Interviewer: The target is the DUF5615 domain-containing protein from Nostoc sp. PCC 7107: MFWAYLELRLSRTGLSDEEQLAISTEQQRVFYTFNVSDFCQLHSLYIIEKRIHSGIVISTQDYSIGEQMRRVLKLMTTKSAENMENQLVFLSAYPEE

The starting binder is a nanobody, numbered sequentially along its chain: QVQLQESGGGLVQAGGSLRLSCAASGNTFRIMAAGWYRQAPGKEREFVAGIASNGRTRYADSVKGRFTISRDNAKNTVYLQMNSLKPEDTAVYYCAVLQGVPGGYYTLQQYWGQGTQVTVSS

The predicted pose of the binder on its target:
Amino acid sequence: MFWAYLELRLSRTGLSDEEQLAISTEQQRVFYTFNVSDFCQLHSLYIIEKRIHSGIVISTQDYSIGEQMRRVLKLMTTKSAENMENQLVFLSAYPEE
Amino acid sequence: QVQLQESGGGLVQAGGSLRLSCAASGNTFRIMAAGWYRQAPGKEREFVAGIASNGRTRYADSVKGRFTISRDNAKNTVYLQMNSLKPEDTAVYYCAVLQGVPGGYYTLQQYWGQGTQVTVSS
Repeated sequence: MFWAYLELRLSRTGLSDEEQLAISTEQQRVFYTFNVSDFCQLHSLYIIEKRIHSGIVISTQDYSIGEQMRRVLKLMTTKSAENMENQLVFLSAYPEE
Repeated sequence: QVQLQESGGGLVQAGGSLRLSCAASGNTFRIMAAGWYRQAPGKEREFVAGIASNGRTRYADSVKGRFTISRDNAKNTVYLQMNSLKPEDTAVYYCAVLQGVPGGYYTLQQYWGQGTQVTVSS
């Protein structure tokens, strides 16, 4: 396996954004979300505190499920799981074409 | 570029208080977080406190309950209120900020101040 698990899960009810990111990091999984503002800010706190997370992918609900999957596949051909450590990326930067 | 100017350091008795300030100038667009670090003689620089642009804060365990980070966005200034100071808090305190860099990736550029000395006598 070249990748840690990429987790394409919706937020769990009752967990804060920080708790969700900590869980995905403990599981060595990239966190996938539509919540731009909260996770950009959480990412910046991780960086300034010198904490480690397993990676964050920001998507948009404007993409169909098929478009999301195609862009995720492009991302996976471009980055390894290790390259995602402490990274926040926008799925918009990974067009199919 | 971001320039950081620290102030408020000095000598204080154990149990006392100090308030550090860090004024940011230059291109302050997209500052996503700011923080304080400290470095005692013979030790590595360590994280003390951080604050994100939405006001969320983080603290090192050794300072929780005694130190408070805050900011004044109108003044582009970050503060560290240090209460119940101990001799082990003696260090040079550094301000840092993270600035978002535009592009296809979300990249953060870190800038440092020159440091201000805090000395806590017993």

Designer: All structures and binding outcomes here are computed predictions, not laboratory measurements.

Interviewer: If A34→Y in CDR1 is the only difference from the starting design, does binding remain the same?

Designer: No, predicted binding falls sharply. A34 only grazes target I48, and the variant has no reliable pose. There may be no room for a ring here.

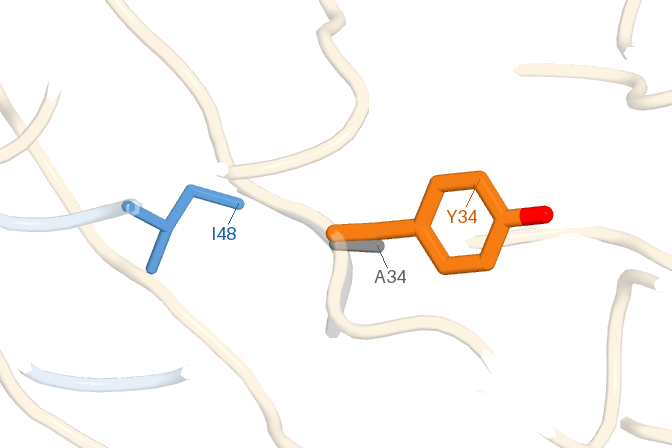
A34→Y near target I48, with the old side chain gray, the new one orange and target residues blue. The close-ups each come from a single predicted structure, whose polar contacts are dashed; a bond that most other predictions lack is treated as absent in the text.

Interviewer: Suppose A34→M/A52→F is present. Is this a poorer binder?

Designer: Yes, much poorer in the prediction, with no dependable docking. A52 in CDR2 rests against target L45. Both changes enlarge an alanine, so crowding at either site is plausible. The starting design remains the parent sequence.

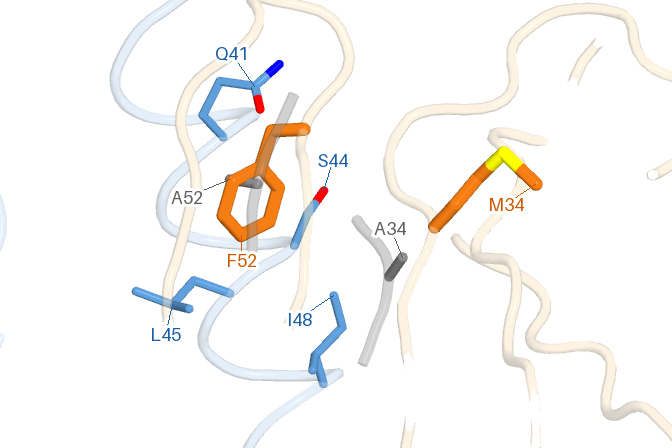
A34→M/A52→F with target Q41, S44, L45 and I48.

Interviewer: Would G104→D in CDR3 hurt the grip on the target?

Designer: No, the predicted grip improves, and this becomes the parent sequence. Glycine and aspartate both just brush target A93. Elsewhere, binder R58 gains contact with target R51, while binder F47 loses target I48. These contacts don't readily explain the gain.

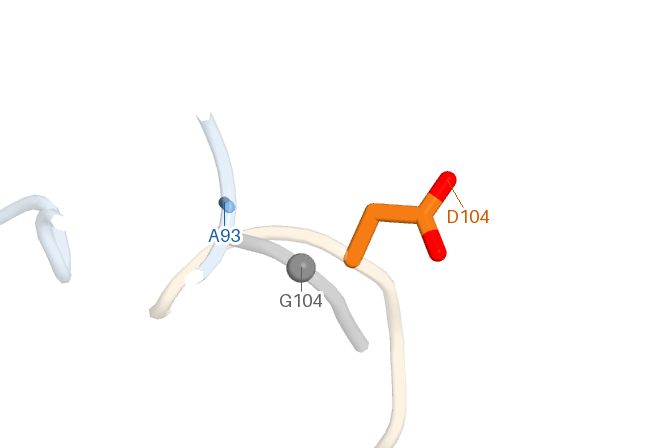
G104→D beside target A93.

Interviewer: With R56→S/Y106→W, does binding remain the same?

Designer: No, it is predicted to drop steeply, with no trustworthy pose. In the parent sequence, R56 in CDR2 lies against target L45, and Y106 in CDR3 against target C40, H43, L88 and F90. Serine may cover too little surface, or tryptophan may fit badly.

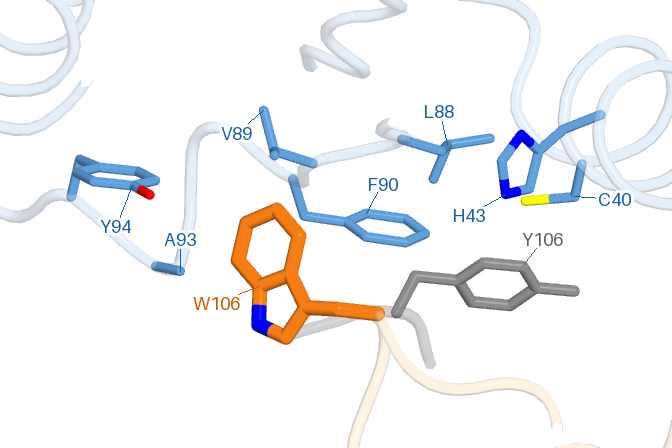
Y106→W with target C40, H43, L88, F90 and neighbors.

Interviewer: Suppose we have R58→N/L108→S. A poorer binder?

Designer: Yes, far poorer, and the model cannot place it reliably. R58 in CDR2 forms salt bridges with target E18 and E49, while L108 in CDR3 touches target S44 and I47. A charge and a hydrophobic side chain go together, so neither can be blamed alone.

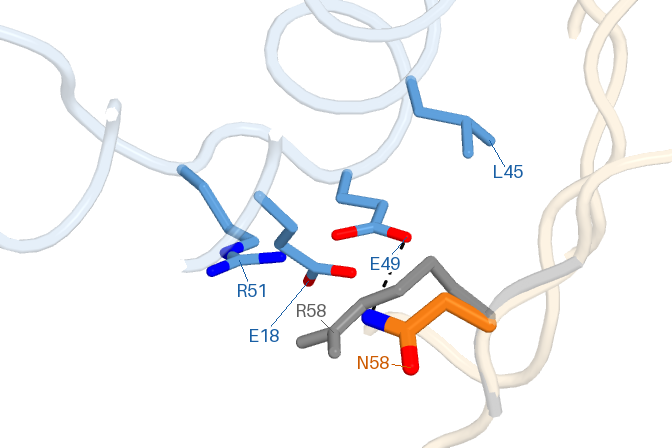
R58→N with target E18, L45, E49 and R51.

Interviewer: Would R58→Q by itself hurt the grip?

Designer: Yes, it greatly weakens predicted binding and leaves the pose uncertain. Glutamine can hydrogen-bond but cannot form salt bridges. Pairing with the target's glutamates seems to outweigh any repulsion from nearby target R51.

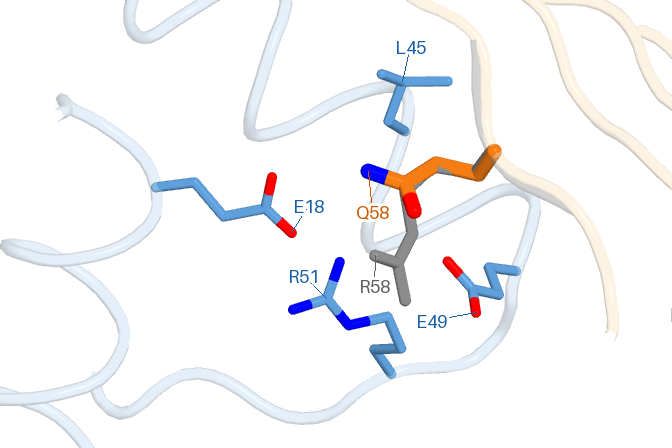
R58→Q with target E18, L45, E49 and R51.

Interviewer: If the changes are A52→S/R56→W/Q110→W, does binding remain the same?

Designer: No, predicted binding increases, and all three enter the parent sequence. Where R56 touches only target L45, tryptophan spreads over D38, Q41, L42 and L45. In CDR3, Q110 skims target I48, whereas W110 lies against I47, I48 and K50. S52 keeps target L45 but gives up Q41. The broad rings probably bury more of the helix, though no change is isolated.

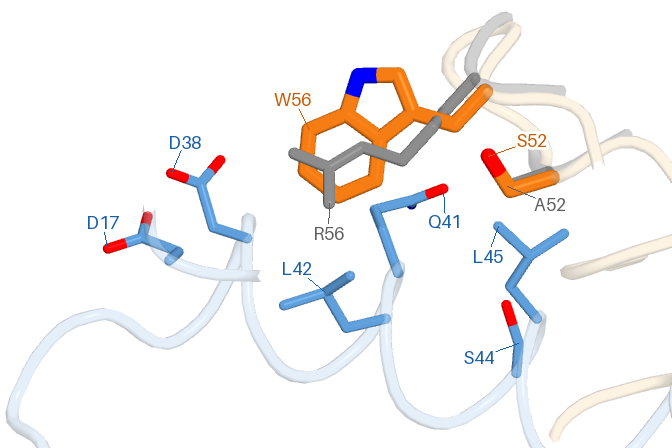
A52→S/R56→W with target D38, Q41, L42, L45 and neighbors.

Interviewer: Suppose G100→R is present in CDR3. Does the binder get worse?

Designer: Yes, much worse by prediction, with no convincing pose. G100 has no lasting target contact, so lost contacts are no explanation. The loop may need glycine's flexibility or small size.

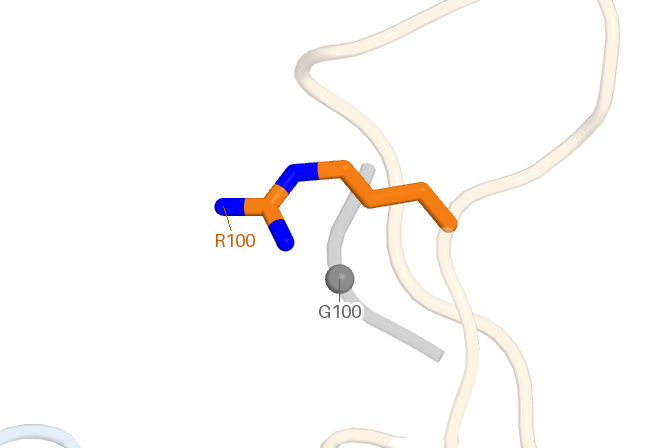
G100→R, with no target residue close enough to be drawn.

Interviewer: Would P102→L/Y105→M, also in CDR3, hurt the grip?

Designer: Yes, the computed grip weakens severely, and no reliable complex emerges. Neither original residue touches the target consistently, so the contacts leave this unexplained.

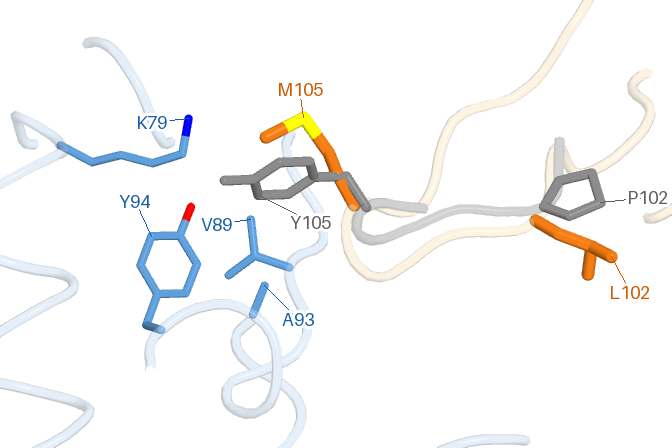
P102→L/Y105→M with target K79, V89, A93 and Y94.

Interviewer: With M32→Q/R58→K, is binding unchanged?

Designer: No, a large decrease is predicted, without a credible pose. M32 in CDR1 has a backbone hydrogen bond with target S44, which glutamine could in principle keep. Lysine retains R58's charge but may not span target E18 and E49 as arginine does. Either change could be responsible.

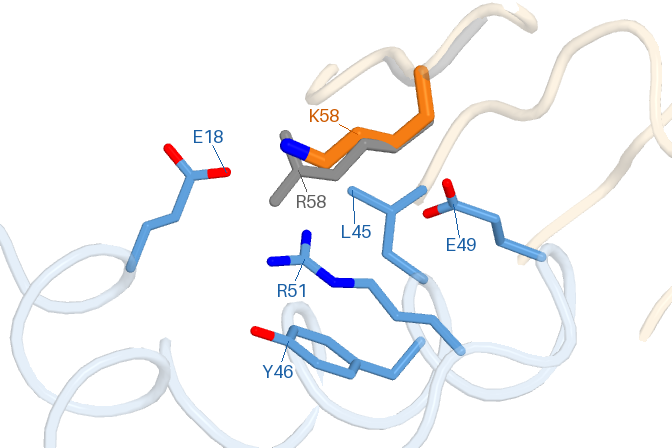
R58→K with target E18, L45, Y46, E49 and R51.

Interviewer: Suppose Y105→M comes alone. Is the binder poorer?

Designer: No, it is predicted to be about as good, and the parent sequence stays. Neither side chain engages the target steadily. The earlier pair's loss therefore seems to involve P102→L, alone or in combination.

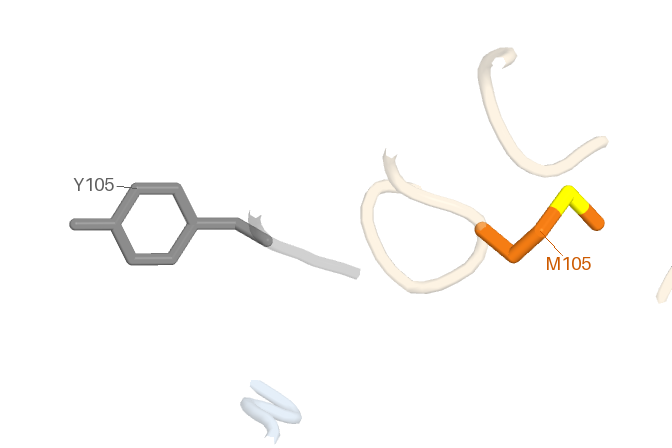
Y105→M, with no target residue close enough to be drawn.

Interviewer: Would P102→L/Y105→D hurt the grip?

Designer: No, it improves predicted binding, and both changes join the parent sequence. Two previously unengaged positions now reach the target: L102 meets F90, and D105 forms a salt bridge with K79 and a hydrogen bond with Y94. Binder M32 also gains target C40. Since L102 fares badly alongside M105, aspartate may anchor the loop where leucine can be useful.

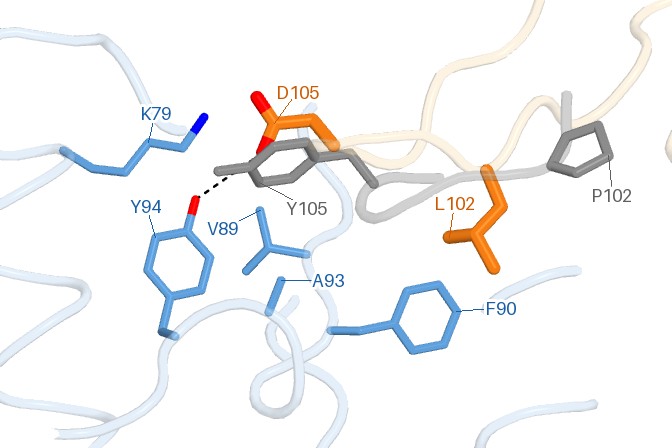
P102→L/Y105→D with target K79, F90, Y94 and neighbors.

Interviewer: If CDR3 carries L98→Y/Y106→N, does binding remain the same?

Designer: No, predicted binding declines greatly. L98 touches target I47 and I48, but tyrosine keeps only I47. Y106 covers L88 and F90 on a target strand, while asparagine holds no steady contact. Binder D105 also loses its hydrogen bond to target Y94. Reduced hydrophobic packing is a likely cause, though the changes aren't separated.

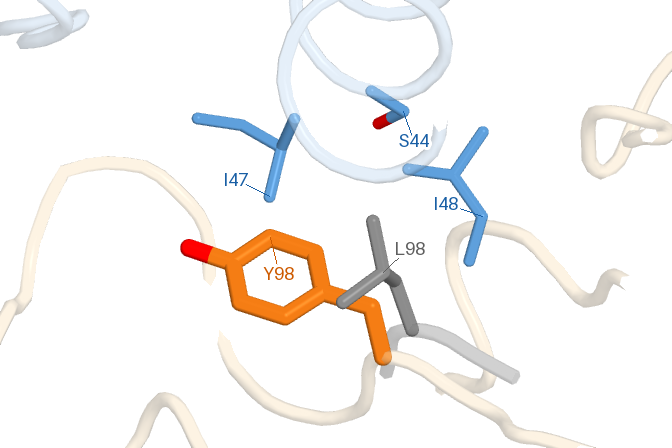
L98→Y with target S44, I47 and I48.

Interviewer: Suppose R58→Y is present. A poorer binder?

Designer: Yes, far poorer, and the model docks it differently. Arginine pairs with target E18 and touches L45 and E49; tyrosine ends up against target L73, K74 and T77 instead. As with glutamine, losing the charge appears to undermine the original placement.

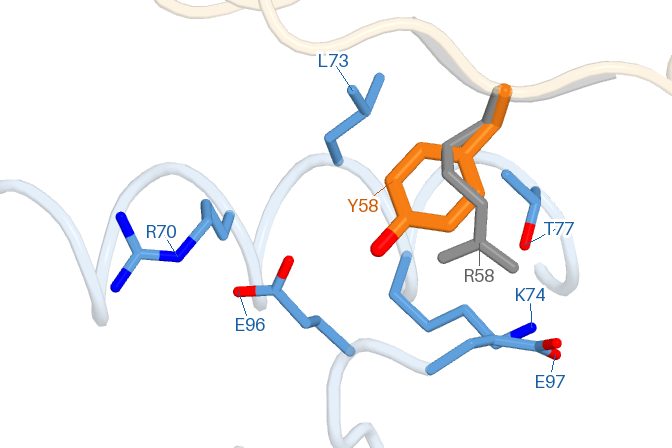
R58→Y with target L73, K74, T77 and neighbors.

Interviewer: Would S52→L/N54→S/W56→R in CDR2 hurt the grip?

Designer: Yes, predicted binding is much weaker, with no settled pose. S52 sits against target L45, where leucine may be too bulky. N54 touches target Q41 and shares a backbone hydrogen bond with it, and W56 covers a broad helical patch. Arginine at 56 works in earlier designs, so that reversal alone may not account for the loss.

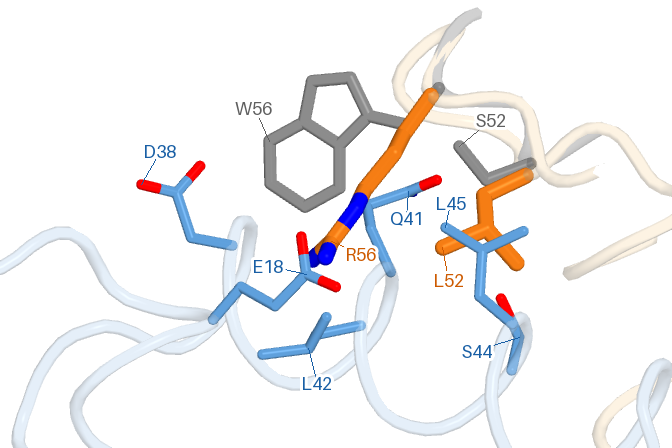
S52→L/W56→R with target D38, Q41, L42, L45 and neighbors.

Interviewer: With A33→Q/Y106→W, does binding remain the same?

Designer: No, it falls heavily in the prediction, and the docking is unreliable. A33 in CDR1 nestles against target S44 and I48, perhaps too closely for glutamine. Y106 lies on target L88 and F90. Both trials with W106 fare badly, but each includes another change.

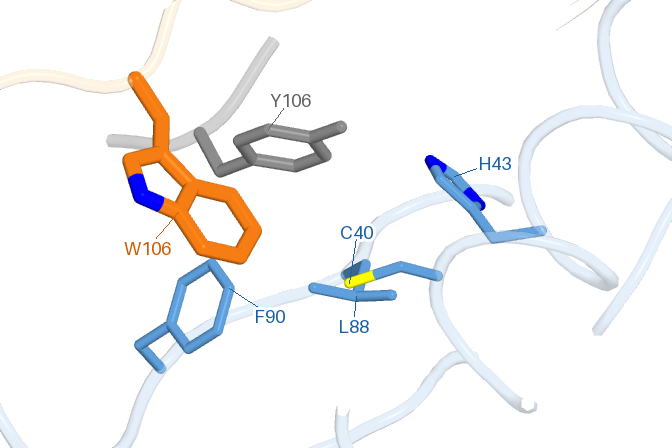
Y106→W with target C40, H43, L88 and F90.

Interviewer: Which design is best overall?

Designer: The one carrying A52→S/R56→W/P102→L/G104→D/Y105→D/Q110→W. It has a confidently modelled interface and is predicted to bind far better than the start: QVQLQESGGGLVQAGGSLRLSCAASGNTFRIMAAGWYRQAPGKEREFVAGISSNGWTRYADSVKGRFTISRDNAKNTVYLQMNSLKPEDTAVYYCAVLQGVLGDDYTLQWYWGQGTQVTVSS

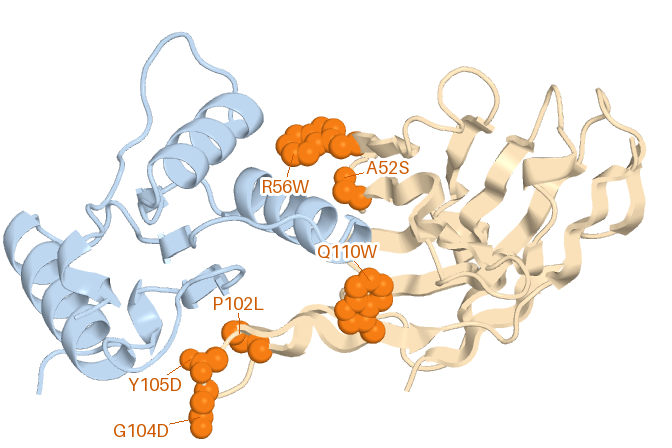
The final complex, with the target pale blue, the binder pale orange and changed side chains as orange spheres.

Interviewer: What does this target want from a binder?

Designer: The predictions favor broad coverage of its helical surface from D38 to E49. The binder supplies tryptophans at 56 and 110, leucines at 98 and 108, and framework F47. Hydrogen bonds add specificity: binder S53 and N54 with target Q41, binder M32 with target S44, and framework Y37 with the backbone of target I48.

Beside that helix, the predictions favor hydrophobic cover for target L88 and F90, provided by binder Y106 and L102. They also favor matched charges: arginine at 58 for target E18, and aspartate at 105 for target K79. Aspartate at 104 helps for unclear reasons.

They disfavor replacing binder R58 or G100 and putting a large ring at 34. Keeping 33 and 52 small and retaining Y106 also looks prudent, although that evidence comes only from combined changes.